# Mutations in a helical minibinder against UPF0235 protein glr3835

Target, glr3835 from Gloeobacter violaceus: MRSPLPPMPDPEAFPPGAVSVDAGGITLTVWAQPRASCSEVVGWQQNAFKVRLAAPPVEGKANAECVALIAAFFGVPRRQVSLVQGQQGRHKKIRIEAPADLLLVALQKLS

Starting minibinder, 64 residues: SKEEEELRKYARELAQILINYYRDKGELSKAVKLALKLDEYEEKGMMEIFKRILEEELKKVLSQ

Co-folded model of the target and the binder:
């Protein structure tokens, strides 16, 4: 018998307003810091999923990198990840279309 | 064409395998660079070339 899986995380276990769950996936509040040395996930900061992006904030390059980073983090195809709010700002809403329980487990492993 | 659709599907599948491999090794920045290159090559209509690049990288990874 495989070791038991941890309980699925409650969305309320994440910072307020950071994770919204629905039948088709989650919407994640992301705080994106451009002009970093490399793409990386920082973790939870100020009620958002903080990431650093290598791209400058020009012509959607930072947005494209942000979407690619989120997709890679969750291990889902890029077509399943979209920027739904915050195209012009550092605080973005990113939708990930995948089984929510799998996505929440991936977020739990971050800590 | 059907052949072009199959090429794109195959190249995306190869890319996803490598992206997941790099993520699992803790090389997320490399996974992101690969994902952005896929977009660039697809936009430029150079997917046959990118497929070959992906196949070479996959051989390198699997030979370890």
């Amino acid at each position: 018998m495989r070791s038991p899986l941890p309980p699925m995380p409650d969305p309320e276990a994440f910072p307020p307003g950071a994770v919204s769950v629905d039948a088709g996936g989650i919407t994640l509040t992301v705080w994106a810091q451009p002009r970093a040395s490399c793409s990386e996930v920082v973790g939870w900061q100020q009620n958002a999923f903080k990431v650093r992006l290598a791209a400058p904030p020009v012509e959607g390059k930072a947005n494209a990198e942000c979407v690619a980073l989120i997709a890679a983090f969750f291990g889902v195809p890029r077509r399943q990840v979209s920027l739904v709010q915050g195209q012009q700002g550092r605080h973005k809403k990113i939708r990930i279309e995948a089984p929510a329980d799998l996505l929440l487990v991936a977020l739990q492993k971050l800590s | 064409s059907k052949e072009e659709e199959e090429l794109r599907k195959y190249a995306r599948e190869l890319a996803q395998i490598l992206i997941n491999y790099y993520r699992d090794k803790g090389e997320l920045s490399k996974a992101v660079k690969l994902a952005l290159k896929l977009d660039e090559y697809e936009e430029k209509g150079m997917m046959e070339i990118f497929k070959r690049i992906l196949e070479e990288e996959l051989k390198k990874v699997l030979s370890q």

The site centres on a target helix with a largely nonpolar face. From binder helix 2, Leu28 lies against target Leu69 and Ala72, Val32 against target Ser39, Ala68 and Leu69, and Leu36 against target Ala64, Glu65 and Ala68. From binder helix 1, Ile19 meets target Ala72, while Arg23 rests on target Ala72 and Phe73 and hydrogen-bonds to the backbone of target Phe74. At the site's basic edge, binder Asp39 forms a salt bridge with target Arg78, and binder Arg12 sits near the like charge of target Arg79.

All structures and binding outcomes here are computed, and none is measured. Below, residues belong to the binder unless assigned to the target.

## Trial 1: Arg12 to Trp, Leu28 to Tyr, Asp39 to Trp, Glu42 to Gln

These mutations sharply reduce predicted binding relative to the starting design, and no reliable complex emerges. Trp39 cannot keep the salt bridge to target Arg78, and Tyr28 may be too large for the space beside target Leu69 and Ala72. Either could outweigh any relief of repulsion at position 12.

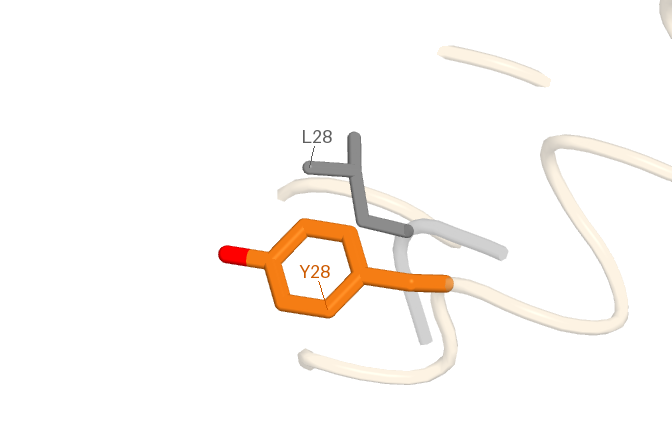
Leu28 to Tyr, with the old binder superposed on the new pose and no target residue nearby; close-ups show old side chains in gray, new ones in orange and any target residues in blue. Only one of the repeated predictions is pictured each time, with dashes for its possible hydrogen bonds; the text counts only contacts that most of the models share.

## Trial 2: Glu13 to Asp, Leu58 to Phe

After these mutations, modelled affinity is about the same, and the starting design remains the running best. Neither position 13 in helix 1 nor position 58 in helix 3 steadily contacts the target, before or after.

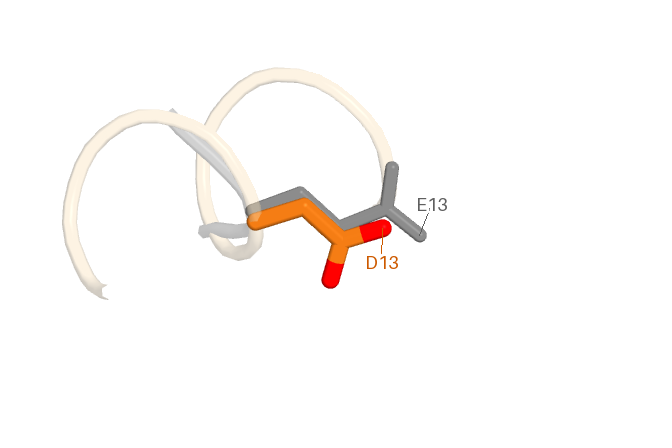
Glu13 to Asp, with no target residue nearby.

## Trial 3: Arg23 to Val, Ala35 to Trp, Asp39 to Glu

Set against the running best, this variant is far inferior in predicted binding and has no dependable pose. Valine cannot supply Arg23's hydrogen bond, and tryptophan may crowd target Ala68, which Ala35 only grazes. Glu39 keeps its charge but lengthens the side chain.

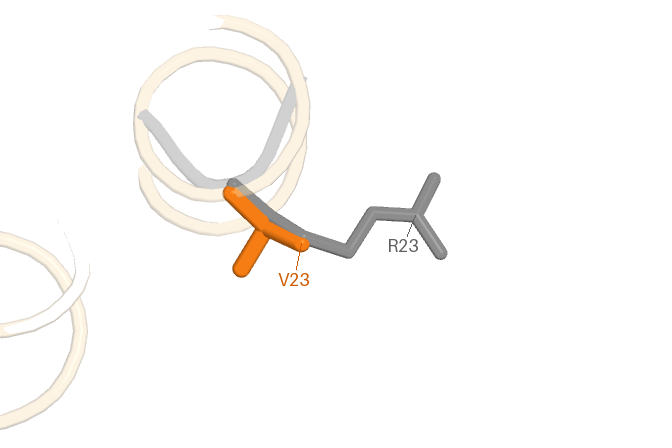
Arg23 to Val, with the old binder superposed on the new pose and no target residue nearby.

## Trial 4: Gln16 to Leu, Asn20 to Leu, Arg23 to Thr, Ala35 to Glu

The prediction for this set is much worse binding, with uncertain placement. Gln16 and Asn20 originally skim the target loop from Gly75 to Pro77. Leucines there offer no side-chain hydrogen bonds, and Thr23 is probably too short to reach target Phe74.

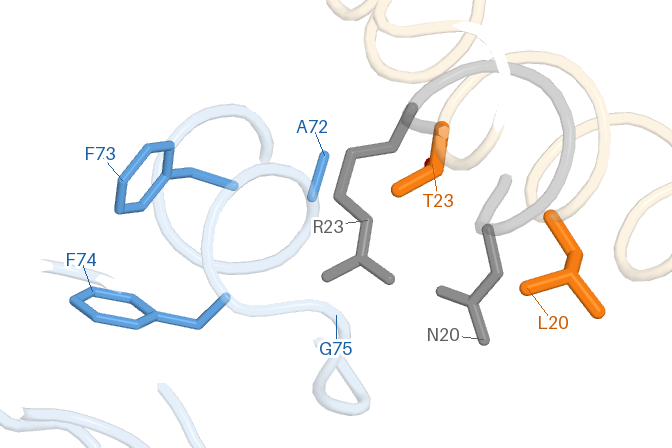
Arg23 to Thr and Asn20 to Leu, with target Ala72, Phe73, Phe74 and Gly75.

## Trial 5: Arg23 to Tyr, Val32 to Met, Glu42 to Asn

The effect is a large fall in computed binding, leaving the pose unresolved. Tyrosine may not reproduce arginine's flexible reach, and methionine may fit poorly where compact Val32 meets target Ser39, Ala68 and Leu69.

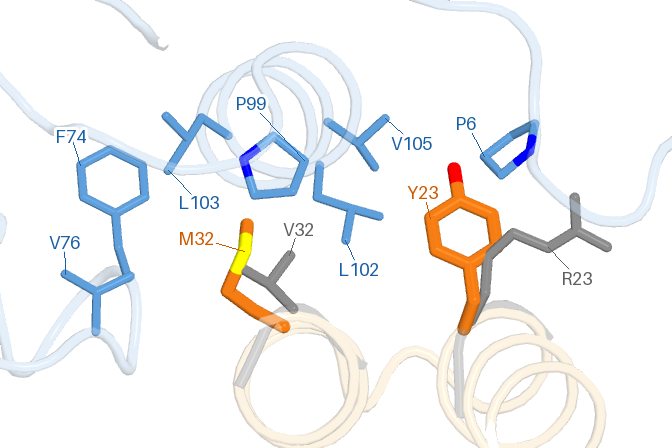
Val32 to Met and Arg23 to Tyr, with the old binder superposed on the new pose and target residues including Phe74, Val76 and Leu102.

## Trial 6: Arg12 to Gly, Gln16 to Met, Arg23 to Met, Val32 to Trp

With these mutations, expected affinity is far lower, and no pose is trustworthy. Met23 retains length but lacks arginine's hydrogen-bond donors. Trp32 may also overfill valine's place, and Gly12 may loosen helix 1.

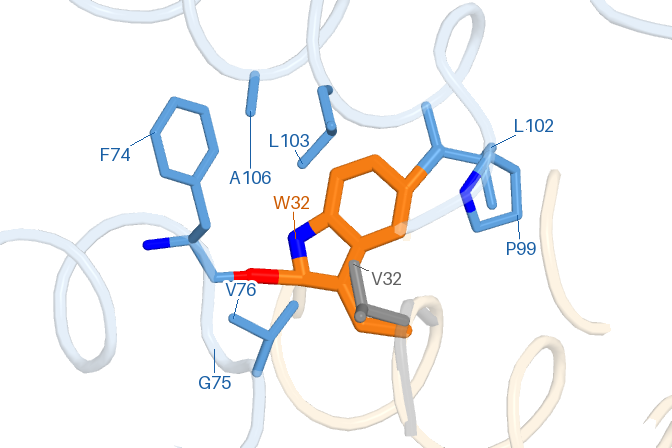
Val32 to Trp, with the old binder superposed on the new pose and target residues including Phe74, Gly75 and Val76.

## Trial 7: Arg8 to Trp, Arg23 to Leu

Compared with the running best, this variant is predicted to bind far less well and cannot be placed reliably. Arg8 has no steady target contact, so suspicion falls on Leu23, whose side chain cannot hydrogen-bond to target Phe74. An effect of Trp8 is not excluded.

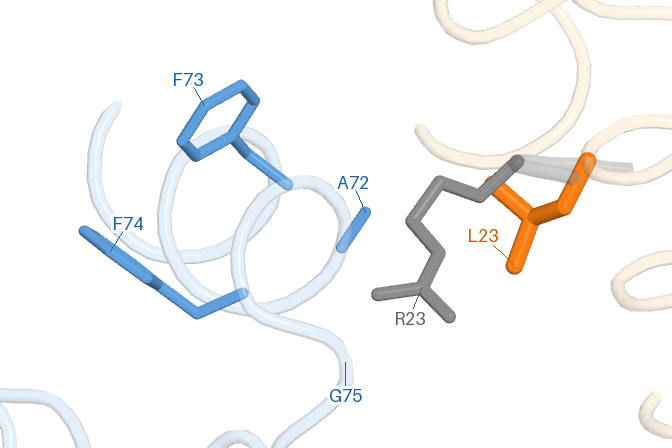
Arg23 to Leu, with target Ala72, Phe73, Phe74 and Gly75.

## Trial 8: Tyr22 to Trp, Asp24 to Glu, Lys37 to Glu, Lys51 to Arg

In short, much worse binding is expected. None of these positions steadily contacts the target in either form, yet Ile19 loses its packing against target Ala72 and Arg23 loses its hydrogen bond. Changing both neighbours of Arg23 may shift this end of helix 1.

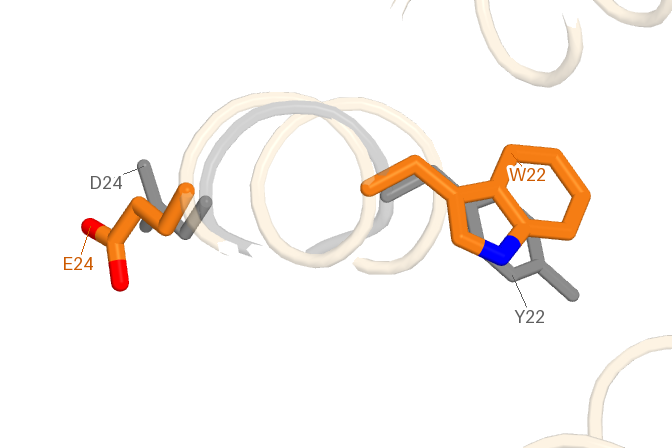
Tyr22 to Trp and Asp24 to Glu, with no target residue nearby.

## Trial 9: Arg12 to Gln, Ile19 to Trp, Leu36 to Arg

This combination greatly weakens predicted binding and leaves the arrangement uncertain. Ile19 and Leu36 originally cover alanines on the target helix, a surface that plausibly suits neither tryptophan's bulk nor arginine's charge.

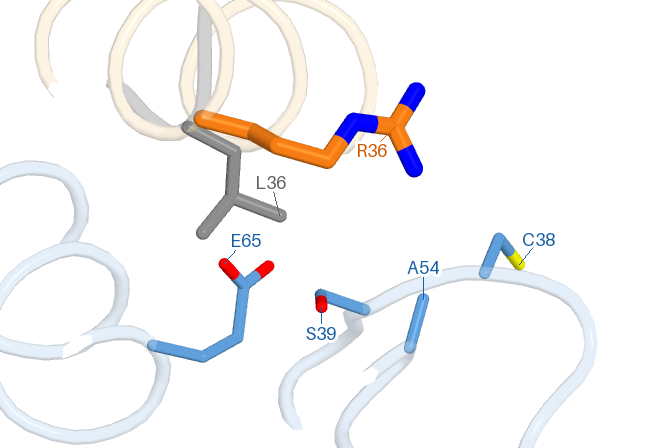
Leu36 to Arg, with the old binder superposed on the new pose and target Cys38, Ser39, Ala54 and Glu65.

## Trial 10: Gln16 to Phe, Arg23 to Trp

After this pair, modelled affinity is far lower, with no convincing pose. Large rings may fit poorly beside the target loop, and tryptophan, although a hydrogen-bond donor, presumably cannot match arginine's geometry at target Phe74.

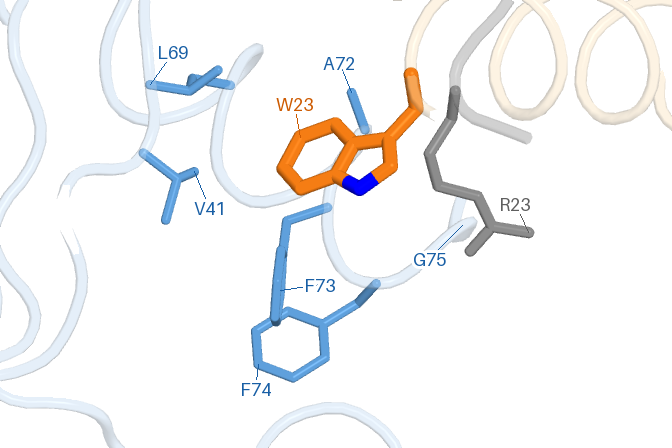
Arg23 to Trp, with target residues including Ala72, Phe73 and Phe74.

## Trial 11: Arg8 to Asp, Ala35 to Asp, Leu36 to Asn

Against the running best, this variant's computed binding is far inferior. Yet Asp35 gains a salt bridge to target Arg78, Asn36 hydrogen-bonds to target Glu65 and Arg78, and Gln16 and Asn20 settle against target Pro77 and Gly75, respectively. Leu36's nonpolar packing disappears, as does Val32's contact with target Ser39. Polar groups must shed water to pair, so the new bonds may not repay that loss.

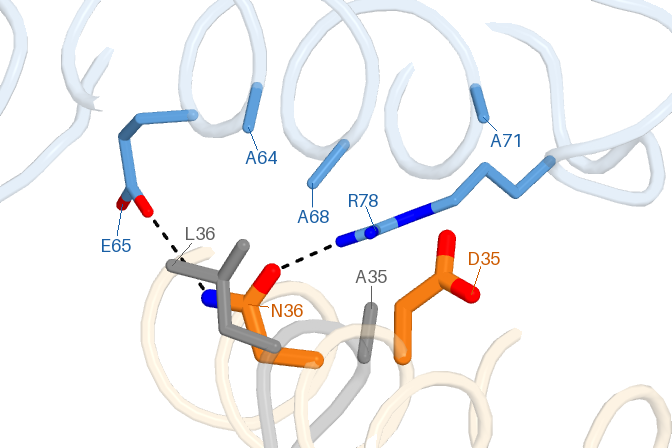
Leu36 to Asn and Ala35 to Asp, with target residues including Glu65, Ala68 and Arg78.

## Trial 12: Asp24 to Glu, Ile53 to Glu, Glu57 to Met

The prediction here is much worse binding. No mutated residue holds a target contact, but Ile19 parts from target Ala72 and Arg23 loses its interactions with target Phe73 and Phe74, while Ser29 closes on target Ser39. Trial 8 shows similar losses and shares Glu24, which implicates that mutation without isolating it.

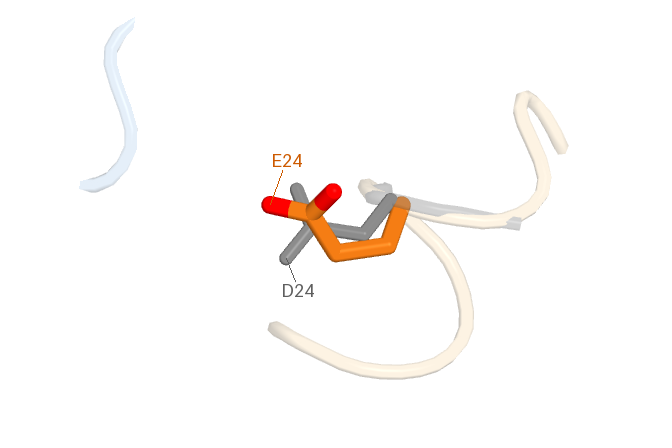
Asp24 to Glu, with no target residue nearby.

## Trial 13: Ser29 to Ala, Met47 to Leu

These mutations boost predicted binding, and the variant becomes the running best. Ala29, like serine, only brushes target Cys38 and Ser39, and position 47 stays off the interface. The contacts do not explain the gain, although alanine may stabilize helix 2.

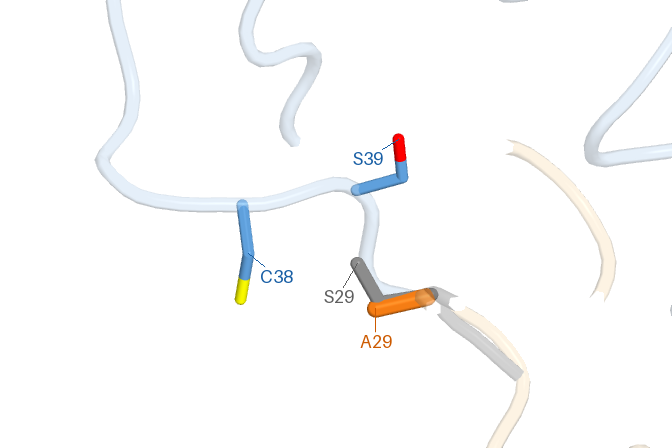
Ser29 to Ala, with target Cys38 and Ser39.

## Trial 14: Ala29 to Ser, Phe50 to Leu

After these mutations, expected affinity is lower, so Ala29 stays. Contacts at the mutated positions are unchanged. Elsewhere, Arg12 and Asp39 gain packing against target Arg79 and Arg78, respectively, while Arg23 loses its hydrogen bond and Leu28 loses a contact with target Phe73 present in the running best. Either mutation could cause this apparent shift.

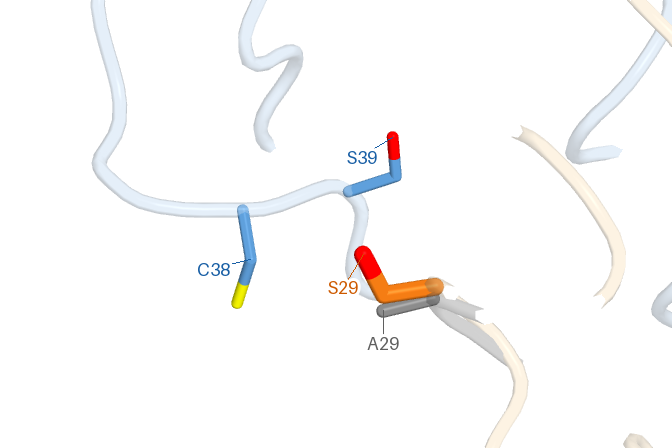
Ala29 to Ser, with target Cys38 and Ser39.

## Trial 15: Glu5 to Arg, Glu6 to Ala, Glu13 to Asp, Phe50 to Met

Set against the running best, this variant is slightly superior in modelled binding, and all four mutations are carried forward. None of these positions steadily touches the target before or after, so contacts leave the small gain unexplained.

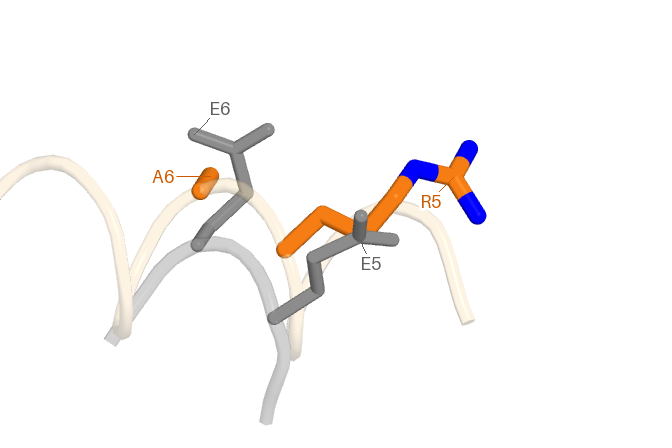
Glu5 to Arg and Glu6 to Ala, with no target residue nearby.

## Trial 16: Leu28 to Gln, Ala29 to Gln, Leu36 to Phe

In brief, far worse binding is predicted, without a reliable pose. Gln28 puts a polar amide where leucine covers target Leu69, Ala72 and Phe73, probably a poor match. Added bulk at positions 29 and 36 may contribute.

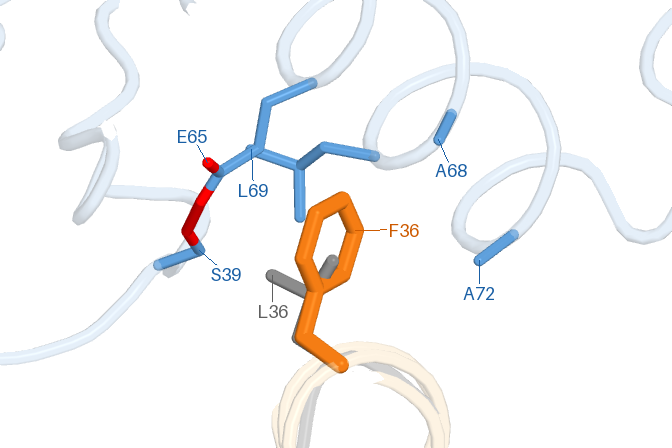
Leu36 to Phe, with the old binder superposed on the new pose and target residues including Glu65, Ala68 and Leu69.

## Trial 17: Lys9 to Ala, Met46 to Lys

This pair leaves computed binding essentially as it is, and is not kept. Position 9 in helix 1 and position 46 in a loop remain off the interface. Ala29 gains packing against target Cys38 without evident benefit.

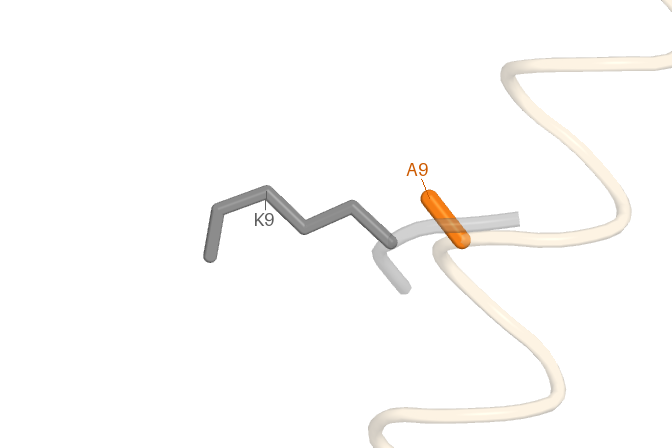
Lys9 to Ala, with no target residue nearby.

## Trial 18: Ile19 to Phe, Asn20 to Ser, Leu36 to Phe

With these mutations, predicted affinity is far lower. Phe19 only grazes target Ala72, where isoleucine sits closely, and Ser20 loses a light contact with target Gly75. Phe36 keeps target Ala64 and Glu65 and adds target Ala68. Gln16, Leu28 and Ala29 gain contacts with target Val76, Val41 and Ser39, respectively, while Val32 leaves target Ser39. The rings may reseat the binder less favorably despite the added contacts.

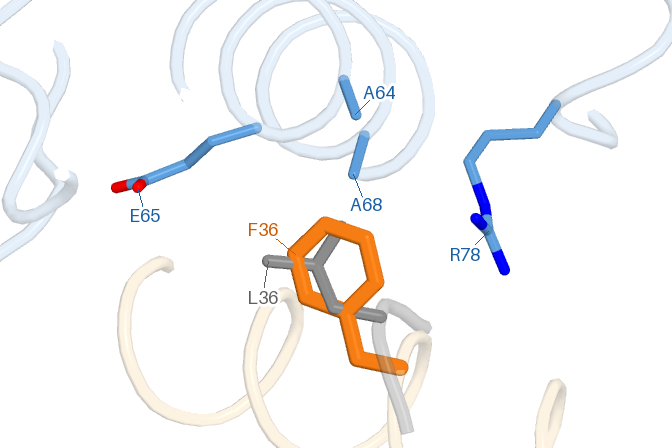
Leu36 to Phe, with target Ala64, Glu65, Ala68 and Arg78.

## Trial 19: Leu38 to Ala, Lys51 to Arg, Ile53 to Phe

Compared with the running best, this variant is superior in predicted binding and replaces it. The mutated positions make no steady target contact in either form. Ala29 now rests against target Cys38, but that contact brings no gain in trial 17, so repacking between helices 2 and 3 is another possible cause.

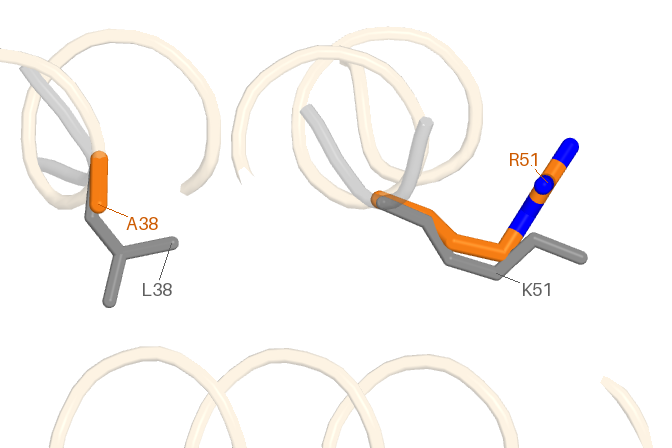
Leu38 to Ala and Lys51 to Arg, with no target residue nearby.

## The retained mutations and what the target favors

The best design overall comes from trial 19: SKEERALRKYARDLAQILINYYRDKGELAKAVKLALKADEYEEKGMLEIMRRFLEEELKKVLSQ

It combines Glu5 to Arg, Glu6 to Ala, Glu13 to Asp, Ser29 to Ala, Leu38 to Ala, Met47 to Leu, Phe50 to Met, Lys51 to Arg and Ile53 to Phe. Its predicted binding is far better than the starting design's, and its interface is modelled with confidence.

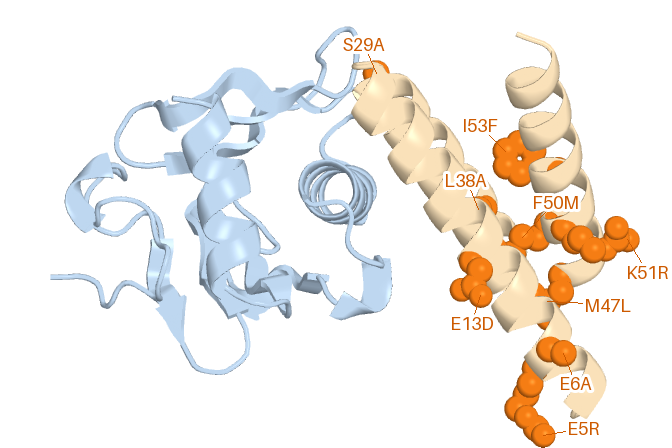
The final complex, with the target pale blue, the binder pale orange and side chains that differ from the start as orange spheres.

The predictions favor preserving the central contacts and adjusting the scaffold around them. Because mutations always come in groups, individual preferences remain inferences. Medium-sized aliphatic side chains suit the target helix: Ile19 on target Ala72, Leu28 on target Leu69 and Ala72, Val32 on target Ser39, Ala68 and Leu69, and Leu36 on target Ala64, Glu65 and Ala68. Small Ala29 fits beside target Cys38. Around this patch, the models favor a long hydrogen-bond donor, Arg23, lying on target Phe73 and reaching the backbone of target Phe74, and an acid, Asp39, paired with target Arg78.

They disfavor combinations that replace Arg23 or alter its neighbours Tyr22 and Asp24, put aromatic rings at positions 19, 28, 32 or 36, or trade the interface leucines for polar residues, even when new hydrogen bonds result.